An aspartate on a loop of bacterial SsrA-binding protein stood out in this site, with aromatic rings, an arginine and even another aspartate from the antibody Fv gathered around it.

The target sequence: MKVFAENRKARNSYEFLEFIESGIVLSGSETKSVRNGGASLIDAFAIIEDEEIWIRELNIERYKYSNEDEYDPRRTRKLLLHKKEIKRLIGLTSVKGNSLIAIKLFEKNGFIKVDLALAKGKKNYDKRKKITSKQHKKEMKDYGPT

The starting Fv: VH: QVQLQESGPGLVKPSETLSLTCTVSGFSIKDGAWHWVRQAPGKGLEWLGVILNSGMRFYNTPFTSRLTISVDTSKNQFSLKLSSVTAADTAVYYCARSYLKALAHWGQGTLVTVSS VL: EIVLTQSPDFQSVTPKEKVTITCRASQSVYRSLHWYQQKPDQSPKLLIKHAKTLESGIPSRFSGSGSGTDFTLTINSLEAEDAATYYCQQTYSNLYTFGQGTKLEIK

Predicted complex (target, then binder):
């Protein structure tokens, strides 16, 4: 399995509950860019609108041999899932704090696929405590016993 | 046929919390993205924030410390809470629904006055 | 923050004439720019989405053009009911912003 991009830092912010594989609608030039290492998932997430599923903030760099006039590297792109699966995800993402995070772009059977994670955000209070704990541990390290 | 209707107190005292509810009919709150926008008397439109069907929230920078947008799926409603209000928060408040980020459906708006 | 600057702020116009309103973004928003019409004491109404796409139910005399930083709303053969304030909005960033508005009045 060839992996084109991965969001490794997502685990710092989220607890992953379930993984969902989807297709993605890309132009020919975007497909070439992804295969040449031009994709980033750092801020990418999925949203459901009118029973369609879309990926936002997926960055695909312009393919250097493309002659596209105006290319948006972060354009919203359609994901491909069966309607039954989209309806199931509507119910699961309507739970407070549950999101669809794009964590991997990979090749399967010659097609580019997106691995989505149904993810629960770590509470803001918990995130603040972790940051403060790191600050305290850093301070103790700096001033600890000789 | 999506319809949105704002409701809540028209008068709020300074330093208190402004609280509004948007009731959605003709469409499920579980699907889409739900916005608050305001307009001070005689002024332009100001985007406050959005809550996505996933629960993700994005707030306009001046409001990040005072604004909370929430959803109640059982009532098909979403809400606005704006804390520590001043006279500068006097405005008509609109709820809206977006599709692919364009705000296609708007409520009628409700005037909220911040005054002693 | 992406700032949108509309021109003009105000325009007095004659019916049947062509009207052009501009919106300039402080950085590229690509095609993530939308136009709204607001009549006095009414909610805003979406006219044009994604720079150029006419919303369903909007008269064909309205059109949008542009991409990147420079955008135009055009009203061909203005009608009296088009007297309103017009706003552009960018949604390229997760922090949406509106232009300051352009008020059209009938001479």
């Amino acid at each position: 399995m060839k992996v084109f991009a991965e969001n490794r830092k997502a685990r710092n912010s989220y607890e992953f509950l379930e993984f969902i594989e989807s297709g993605i609608v890309l132009s020919g030039s975007e497909t070439k860019s992804v295969r040449n290492g031009g994709a980033s998932l750092i801020d990418a997430f999925a949203i459901i609108e009118d029973e369609e599923i879309w990926i936002r903030e997926l960055n695909i760099e312009r393919y250097k041999y493309s002659n596209e006039d105006e290319y948006d590297p972060r354009r919203t792109r359609k994901l491909l899932l069966h309607k039954k699966e989209i309806k199931r995800l509507i119910g699961l993402t309507s739970v407070k704090g549950n999101s669809l995070i794009a964590i991997k772009l990979f090749e399967k059977n010659g097609f580019i696929k997106v691995d989505l994670a149904l993810a629960k955000g770590k509470k803001n209070y918990d995130k603040r405590k972790k940051i403060t704990s790191k600050q305290h541990k850093k301070e103790m390290k700096d001033y600890g016993p000789t | 046929q999506v319809q949105l209707q704002e409701s809540g107190p028209g008068l709020v005292k300074p330093s208190e919390t402004l609280s509004l509810t948007c009731t959605v009919s003709g469409f499920s709150i579980k699907d889409g993205a739900w916005h608050w926008v305001r307009q001070a008397p005689g002024k332009g439109l100001e985007w406050l924030g959005v809550i996505l069907n996933s629960g993700m929230r994005f707030y306009n920078t001046p409001f990040t410390s005072r604004l909370t947008i929430s959803v109640d799926t059982s009532k098909n409603q979403f809400s606005l809470k704006l804390s520590s209000v001043t006279a500068a928060d006097t405005a008509v408040y609109y709820c809206a629904r977006s599709y692919l980020k364009a705000l296609a459906h708007w409520g009628q708006g409700t005037l909220v006055t911040v005054s002693s | 923050e992406i700032v949108l600057t509309q021109s003009p702020d105000f325009q007095s116009v004659t019916p049947k004439e062509k009207v052009t309103i501009t919106c300039r973004a402080s950085q590229s928003v690509y095609r993530s720019l939308h136009w709204y019409q607001q009549k006095p004491d009414q909610s805003p109404k979406l006219l044009i989405k994604h720079a150029k796409t006419l919303e369903s139910g909007i008269p064909s005399r309205f059109s949008g053009s542009g991409s990147g930083t420079d955008f135009t709303l055009t009203i061909n053969s203005l009608e009296a009911e088009d007297a309103a304030t017009y706003y552009c909005q960018q949604t390229y960033s997760n922090l949406y912003t509106f232009g300051q508005g352009t008020k059209l009045e009938i001479k």

Every structure and change in binding described here was predicted, and none was measured. H: and L: mark the antibody's heavy and light chains, each numbered sequentially, and residues without a prefix belong to the target.

That loop aspartate was D50. It formed a salt bridge with H:R97 and lay against H:F27 and H:Y99, while H:G32 made a backbone-to-backbone hydrogen bond with nearby I48. CDR-H2 covered the hydrophobic strand residues F45 and I47, and CDR-L1 met a separate loop running from E70 to P73.

## Design 1: L:Y30W

We begin in CDR-L1, where L:Y30W was predicted to destabilize the complex. The tyrosine had rested along E70, Y71, D72 and P73, and the bulkier tryptophan kept all but E70. Elsewhere, H:N53 gained a backbone hydrogen bond with S94 and H:K101 a salt bridge with E57, so the contacts did not fully explain the loss. The starting Fv remained the working design.

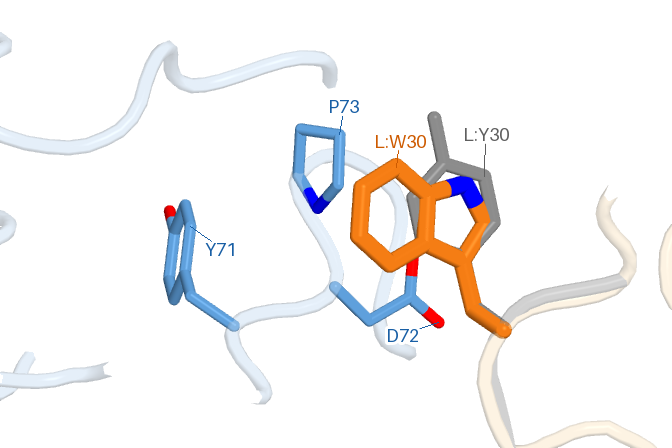
L:Y30W beside Y71, D72 and P73, with the old binder laid onto the new pose, the old side chain gray, the new one orange and target residues blue. Each close-up shows one of several predicted models, with close polar atoms joined by dashes; the text follows the consensus of the predictions, so the two can differ.

## Design 2: H:L52Y

In CDR-H2, H:L52Y was strongly disfavored by the calculation. Like the leucine, the tyrosine sat against F45 and I47, and it added a hydrogen bond to the target's R56. Other contacts appeared too, including a hydrogen bond from H:N53 to the I48 backbone. None of this accounted for the result, though a large, rigid ring may have fitted poorly in a space suited to leucine.

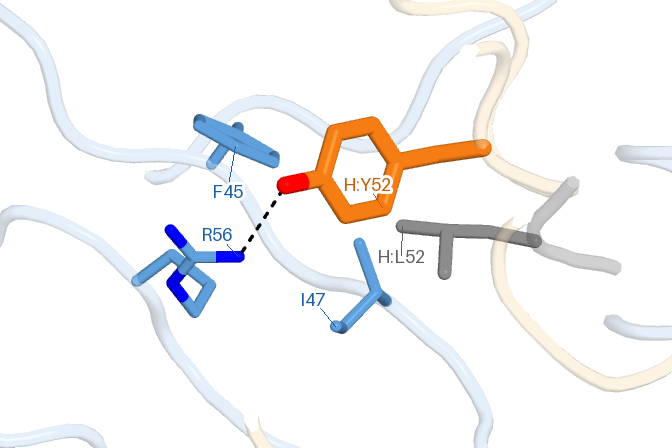
H:L52Y with the target's F45, I47 and R56.

## Design 3: L:Y30L

With L:Y30L, predicted binding fell sharply. The model could not place this variant with confidence, so its contacts were unknown. Leucine lacks both the flat ring and the hydroxyl of tyrosine. Taken with the tryptophan result, this suggested that the loop from E70 to P73 preferred tyrosine's particular shape and polarity.

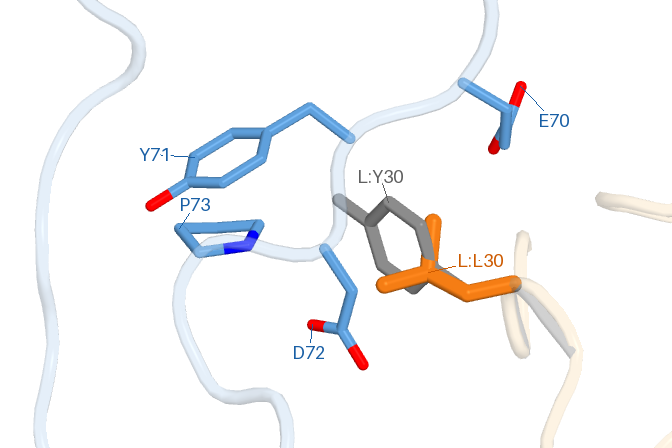
L:Y30L laid onto the earlier design's pose, near E70, Y71, D72 and P73.

## Design 4: H:S54I/H:M56R

The paired CDR-H2 edits H:S54I/H:M56R were predicted to boost binding. The serine had touched S99, whereas isoleucine reached F45 and T93, plausibly burying more hydrophobic surface. Arginine kept methionine's contact with F45, as a long side chain with a flat, charged tip can do against a ring. Meanwhile H:N53 gained a hydrogen bond to the I48 backbone, and H:F58 traded F45 for M140. Neither edit was tested alone, so the credit went to the pair, and both entered the working design.

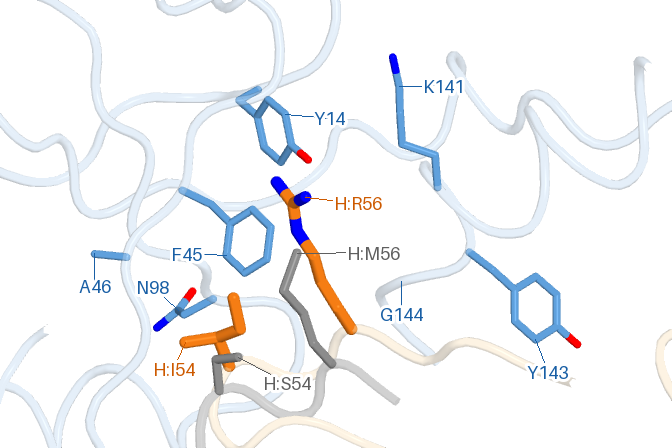
H:S54I/H:M56R amid target residues including Y14, F45, A46 and N98.

## Design 5: H:Y99H

Turning to CDR-H3, H:Y99H left the antibody much less likely to bind, by the model. Tyrosine had lain across E49 and D50 and hydrogen-bonded to E52. Histidine engaged only D50, albeit with a hydrogen bond, and was probably too short to span the acidic patch. A salt bridge appeared between L:R31 and E70, while H:F58 left M140.

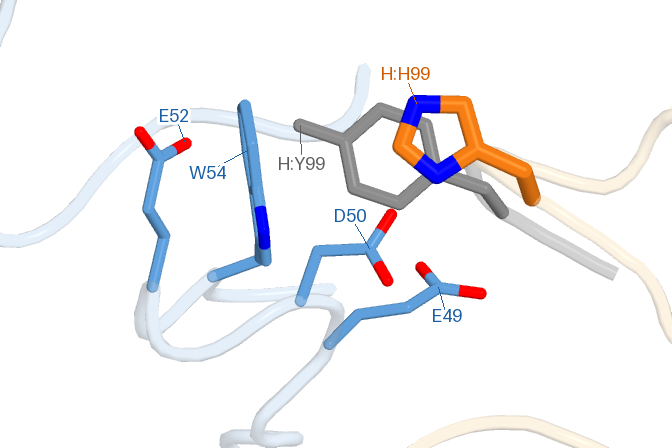
H:Y99H with E49, D50, E52 and W54.

## Design 6: H:F58M/H:S98R

Combining H:F58M/H:S98R was predicted to destabilize the complex severely. In the working design, H:F58 had leaned on M140, and H:S98 had only grazed E49. No reliable structure emerged for the variant. Removing a ring from CDR-H2 or crowding CDR-H3 with arginine might have been responsible, but the effects could not be separated.

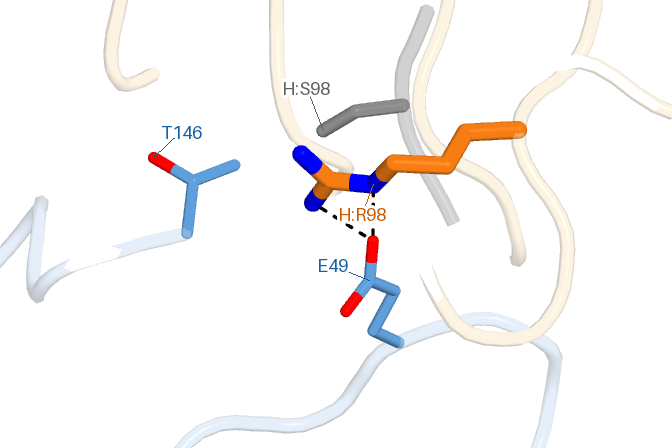
The H:S98R edit with E49 and T146.

## Design 7: H:L52D

The calculation weighed heavily against H:L52D. It left the binding geometry uncertain, but the leucine had covered F45 and I47, where a carboxylate would be costly to strip of water. Since tyrosine had also fared badly, this position seemed to need a moderately sized, nonpolar side chain.

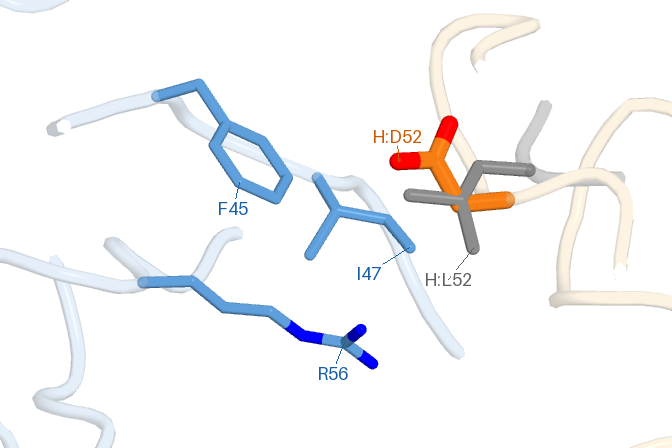
H:L52D laid onto the earlier design's pose, beside the target's F45, I47 and R56.

## Design 8: L:Y96E

After L:Y96E in CDR-L3, predicted binding was essentially unchanged. The tyrosine had merely brushed the target's R56, and glutamate, despite its complementary charge, found no lasting partner. The contact between H:F58 and M140 also disappeared. Position L:96 apparently contributed little, and the edit was not kept.

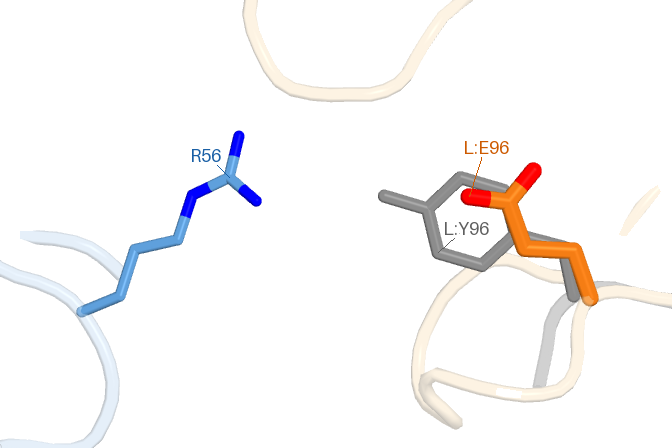
L:Y96E and the target's R56.

## Design 9: H:G32R/H:Y99F

Together, H:G32R/H:Y99F were predicted to diminish binding greatly. The new arginine formed a salt bridge with D50, but glycine's backbone bond to I48 was gone. Phenylalanine stayed against E49 and D50, without a hydroxyl to offer E52. The antibody shifted, and although L:R31 and L:S67 gained polar contacts with E70, both H:F27 and H:R97 lost D50. The arginine may have displaced D50's existing partners, though neither edit could be blamed alone.

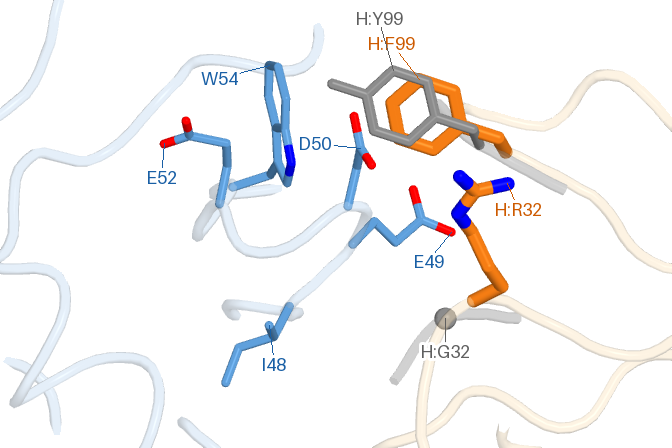
H:G32R/H:Y99F with I48, E49, D50, E52 and W54.

## Design 10: H:D31N/H:Y99R

Predicted binding was reduced by H:D31N/H:Y99R. On charge alone this was surprising, since the edits removed an acid close to D50 and supplied an arginine that paired with it. But H:D31 had hydrogen-bonded to the backbone of D50 and E51, and asparagine only skimmed that region. Arginine also gave up tyrosine's contacts with E49 and E52, and in the altered pose H:G32 lost its bond to I48. The new salt bridge apparently could not repay those losses.

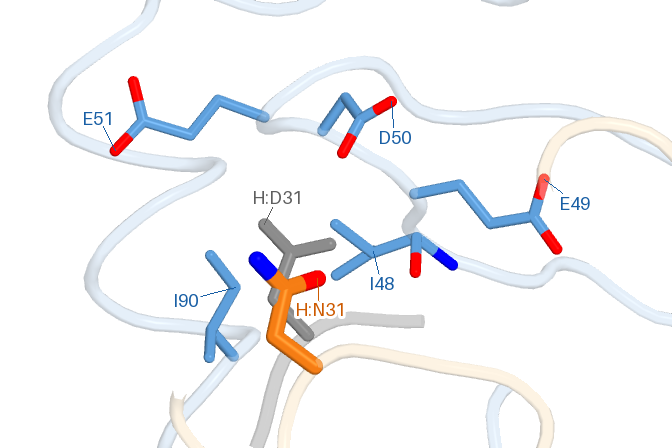
The H:D31N edit with I48, E49, D50, E51 and I90.

## Design 11: H:G55S

Back in CDR-H2, H:G55S was predicted to stabilize the complex. Glycine had made no consistent contact, whereas serine hydrogen-bonded to the backbone of N98. The pose adjusted, with H:F58 leaving M140 and E70 gaining a salt bridge from L:R31 and a hydrogen bond from L:S67. The benefit may therefore have come from both the local bond and the reseating of the light chain. H:G55S joined the working design.

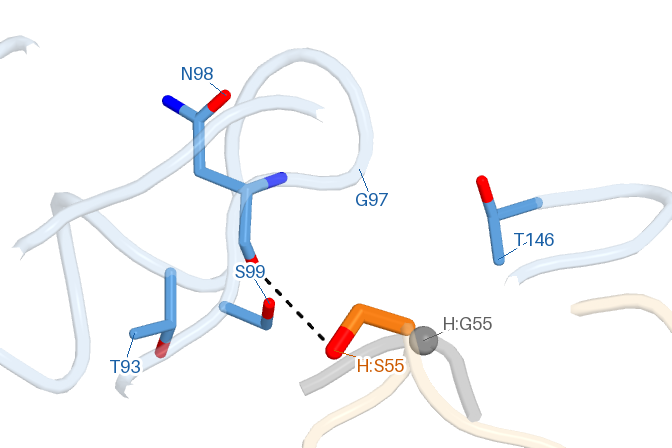
H:G55S among T93, G97, N98, S99 and T146.

## Design 12: H:Y99H/H:K101R

The CDR-H3 pair H:Y99H/H:K101R was disfavored by the calculation. Histidine again held D50 while giving up E49 and E52. Lysine had rested against the target's R56, and its replacement formed a salt bridge with E57 but brought positive charge close to that same R56. The antibody also moved, taking H:D31 away from I48.

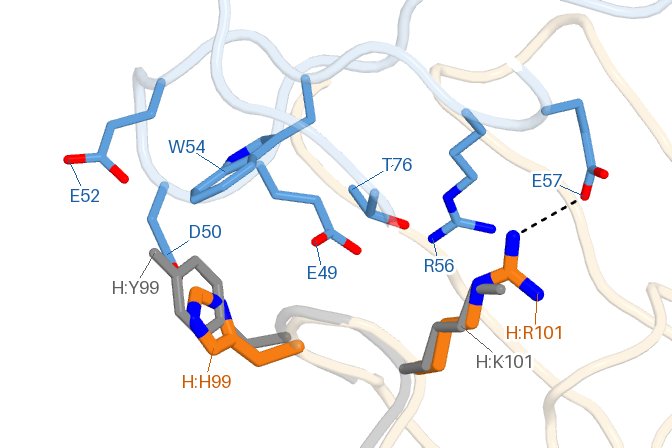
H:Y99H/H:K101R with target residues including E49, D50, E52, R56 and E57.

## Design 13: H:K101R

On its own, H:K101R left predicted binding about where it was. Arginine kept the contact with the target's R56 and paired with E57, so repulsion and attraction may have cancelled. As the pose changed, L:N94 gained a hydrogen bond to E57 and L:R31 lost its salt bridge with E70. The edit was not carried forward, but it pointed to histidine as the likely liability in the previous design.

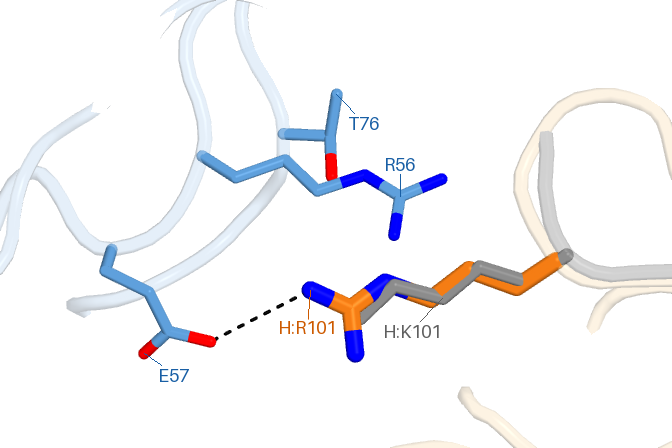
H:K101R beside the target's R56, E57 and T76.

## Design 14: H:D31N

By the model, H:D31N alone made the antibody less likely to bind. In a shifted pose, asparagine touched E49 and I90 and kept the hydrogen bond to the D50 backbone, but lost the bond to E51 and the contact with I48. A carboxylate can accept hydrogen bonds from neighboring backbone amides through both oxygens, which may have outweighed the repulsion from D50.

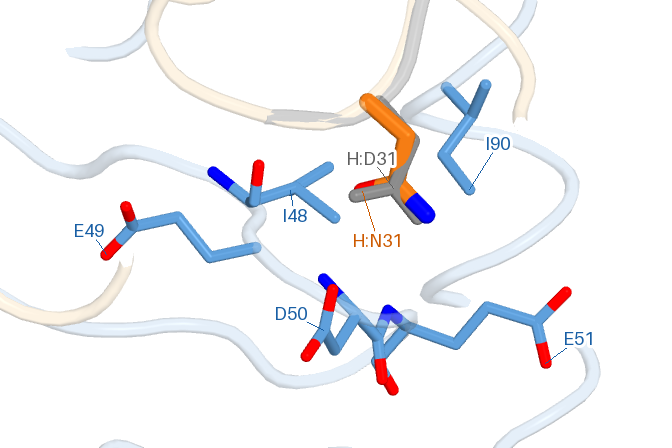
H:D31N with I48, E49, D50, E51 and I90.

## What the target asked of a binder

The best design carried H:S54I/H:G55S/H:M56R. Its predicted binding was far better than that of the starting Fv, and its interface was modelled with confidence.

Its sequence: VH: QVQLQESGPGLVKPSETLSLTCTVSGFSIKDGAWHWVRQAPGKGLEWLGVILNISRRFYNTPFTSRLTISVDTSKNQFSLKLSSVTAADTAVYYCARSYLKALAHWGQGTLVTVSS VL: EIVLTQSPDFQSVTPKEKVTITCRASQSVYRSLHWYQQKPDQSPKLLIKHAKTLESGIPSRFSGSGSGTDFTLTINSLEAEDAATYYCQQTYSNLYTFGQGTKLEIK

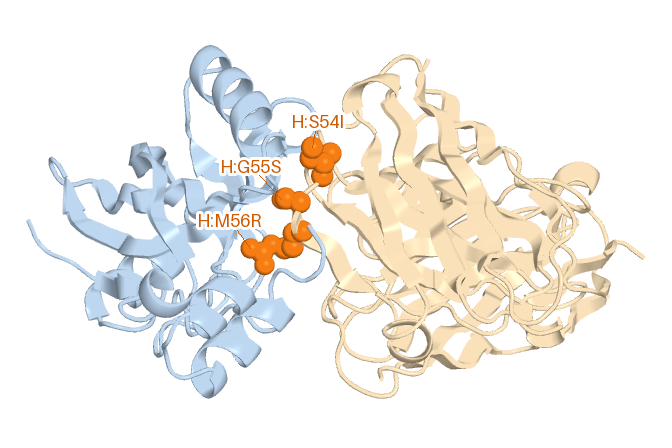
The whole final complex, with the target pale blue, the binder pale orange and side chains that differ from the start as orange spheres.

Around D50, the predictions favored preserving the original network: H:R97 for the salt bridge, H:F27 for packing, H:D31 and H:G32 for bonds to the target's backbone, and tyrosine at H:99 to reach across E49, D50 and E52. They also favored leucine at H:52 over F45 and I47, and tyrosine at L:30 against Y71, D72 and P73.

The room for predicted gains lay in CDR-H2. In the final model, a hydrophobic isoleucine at H:54 had settled against S94, a small polar serine at H:55 bonded to the N98 backbone, and a long arginine at H:56 lay on F45, as did H:F58. Positions L:96 and H:101 tolerated the edits tried without benefiting.

The calculations argued against charge or extra bulk at H:52, against replacing the tyrosines at H:99 and L:30, and against trading established hydrogen bonds for a new salt bridge to D50. Even at this acidic site, they favored shape and backbone hydrogen bonding over simple charge matching.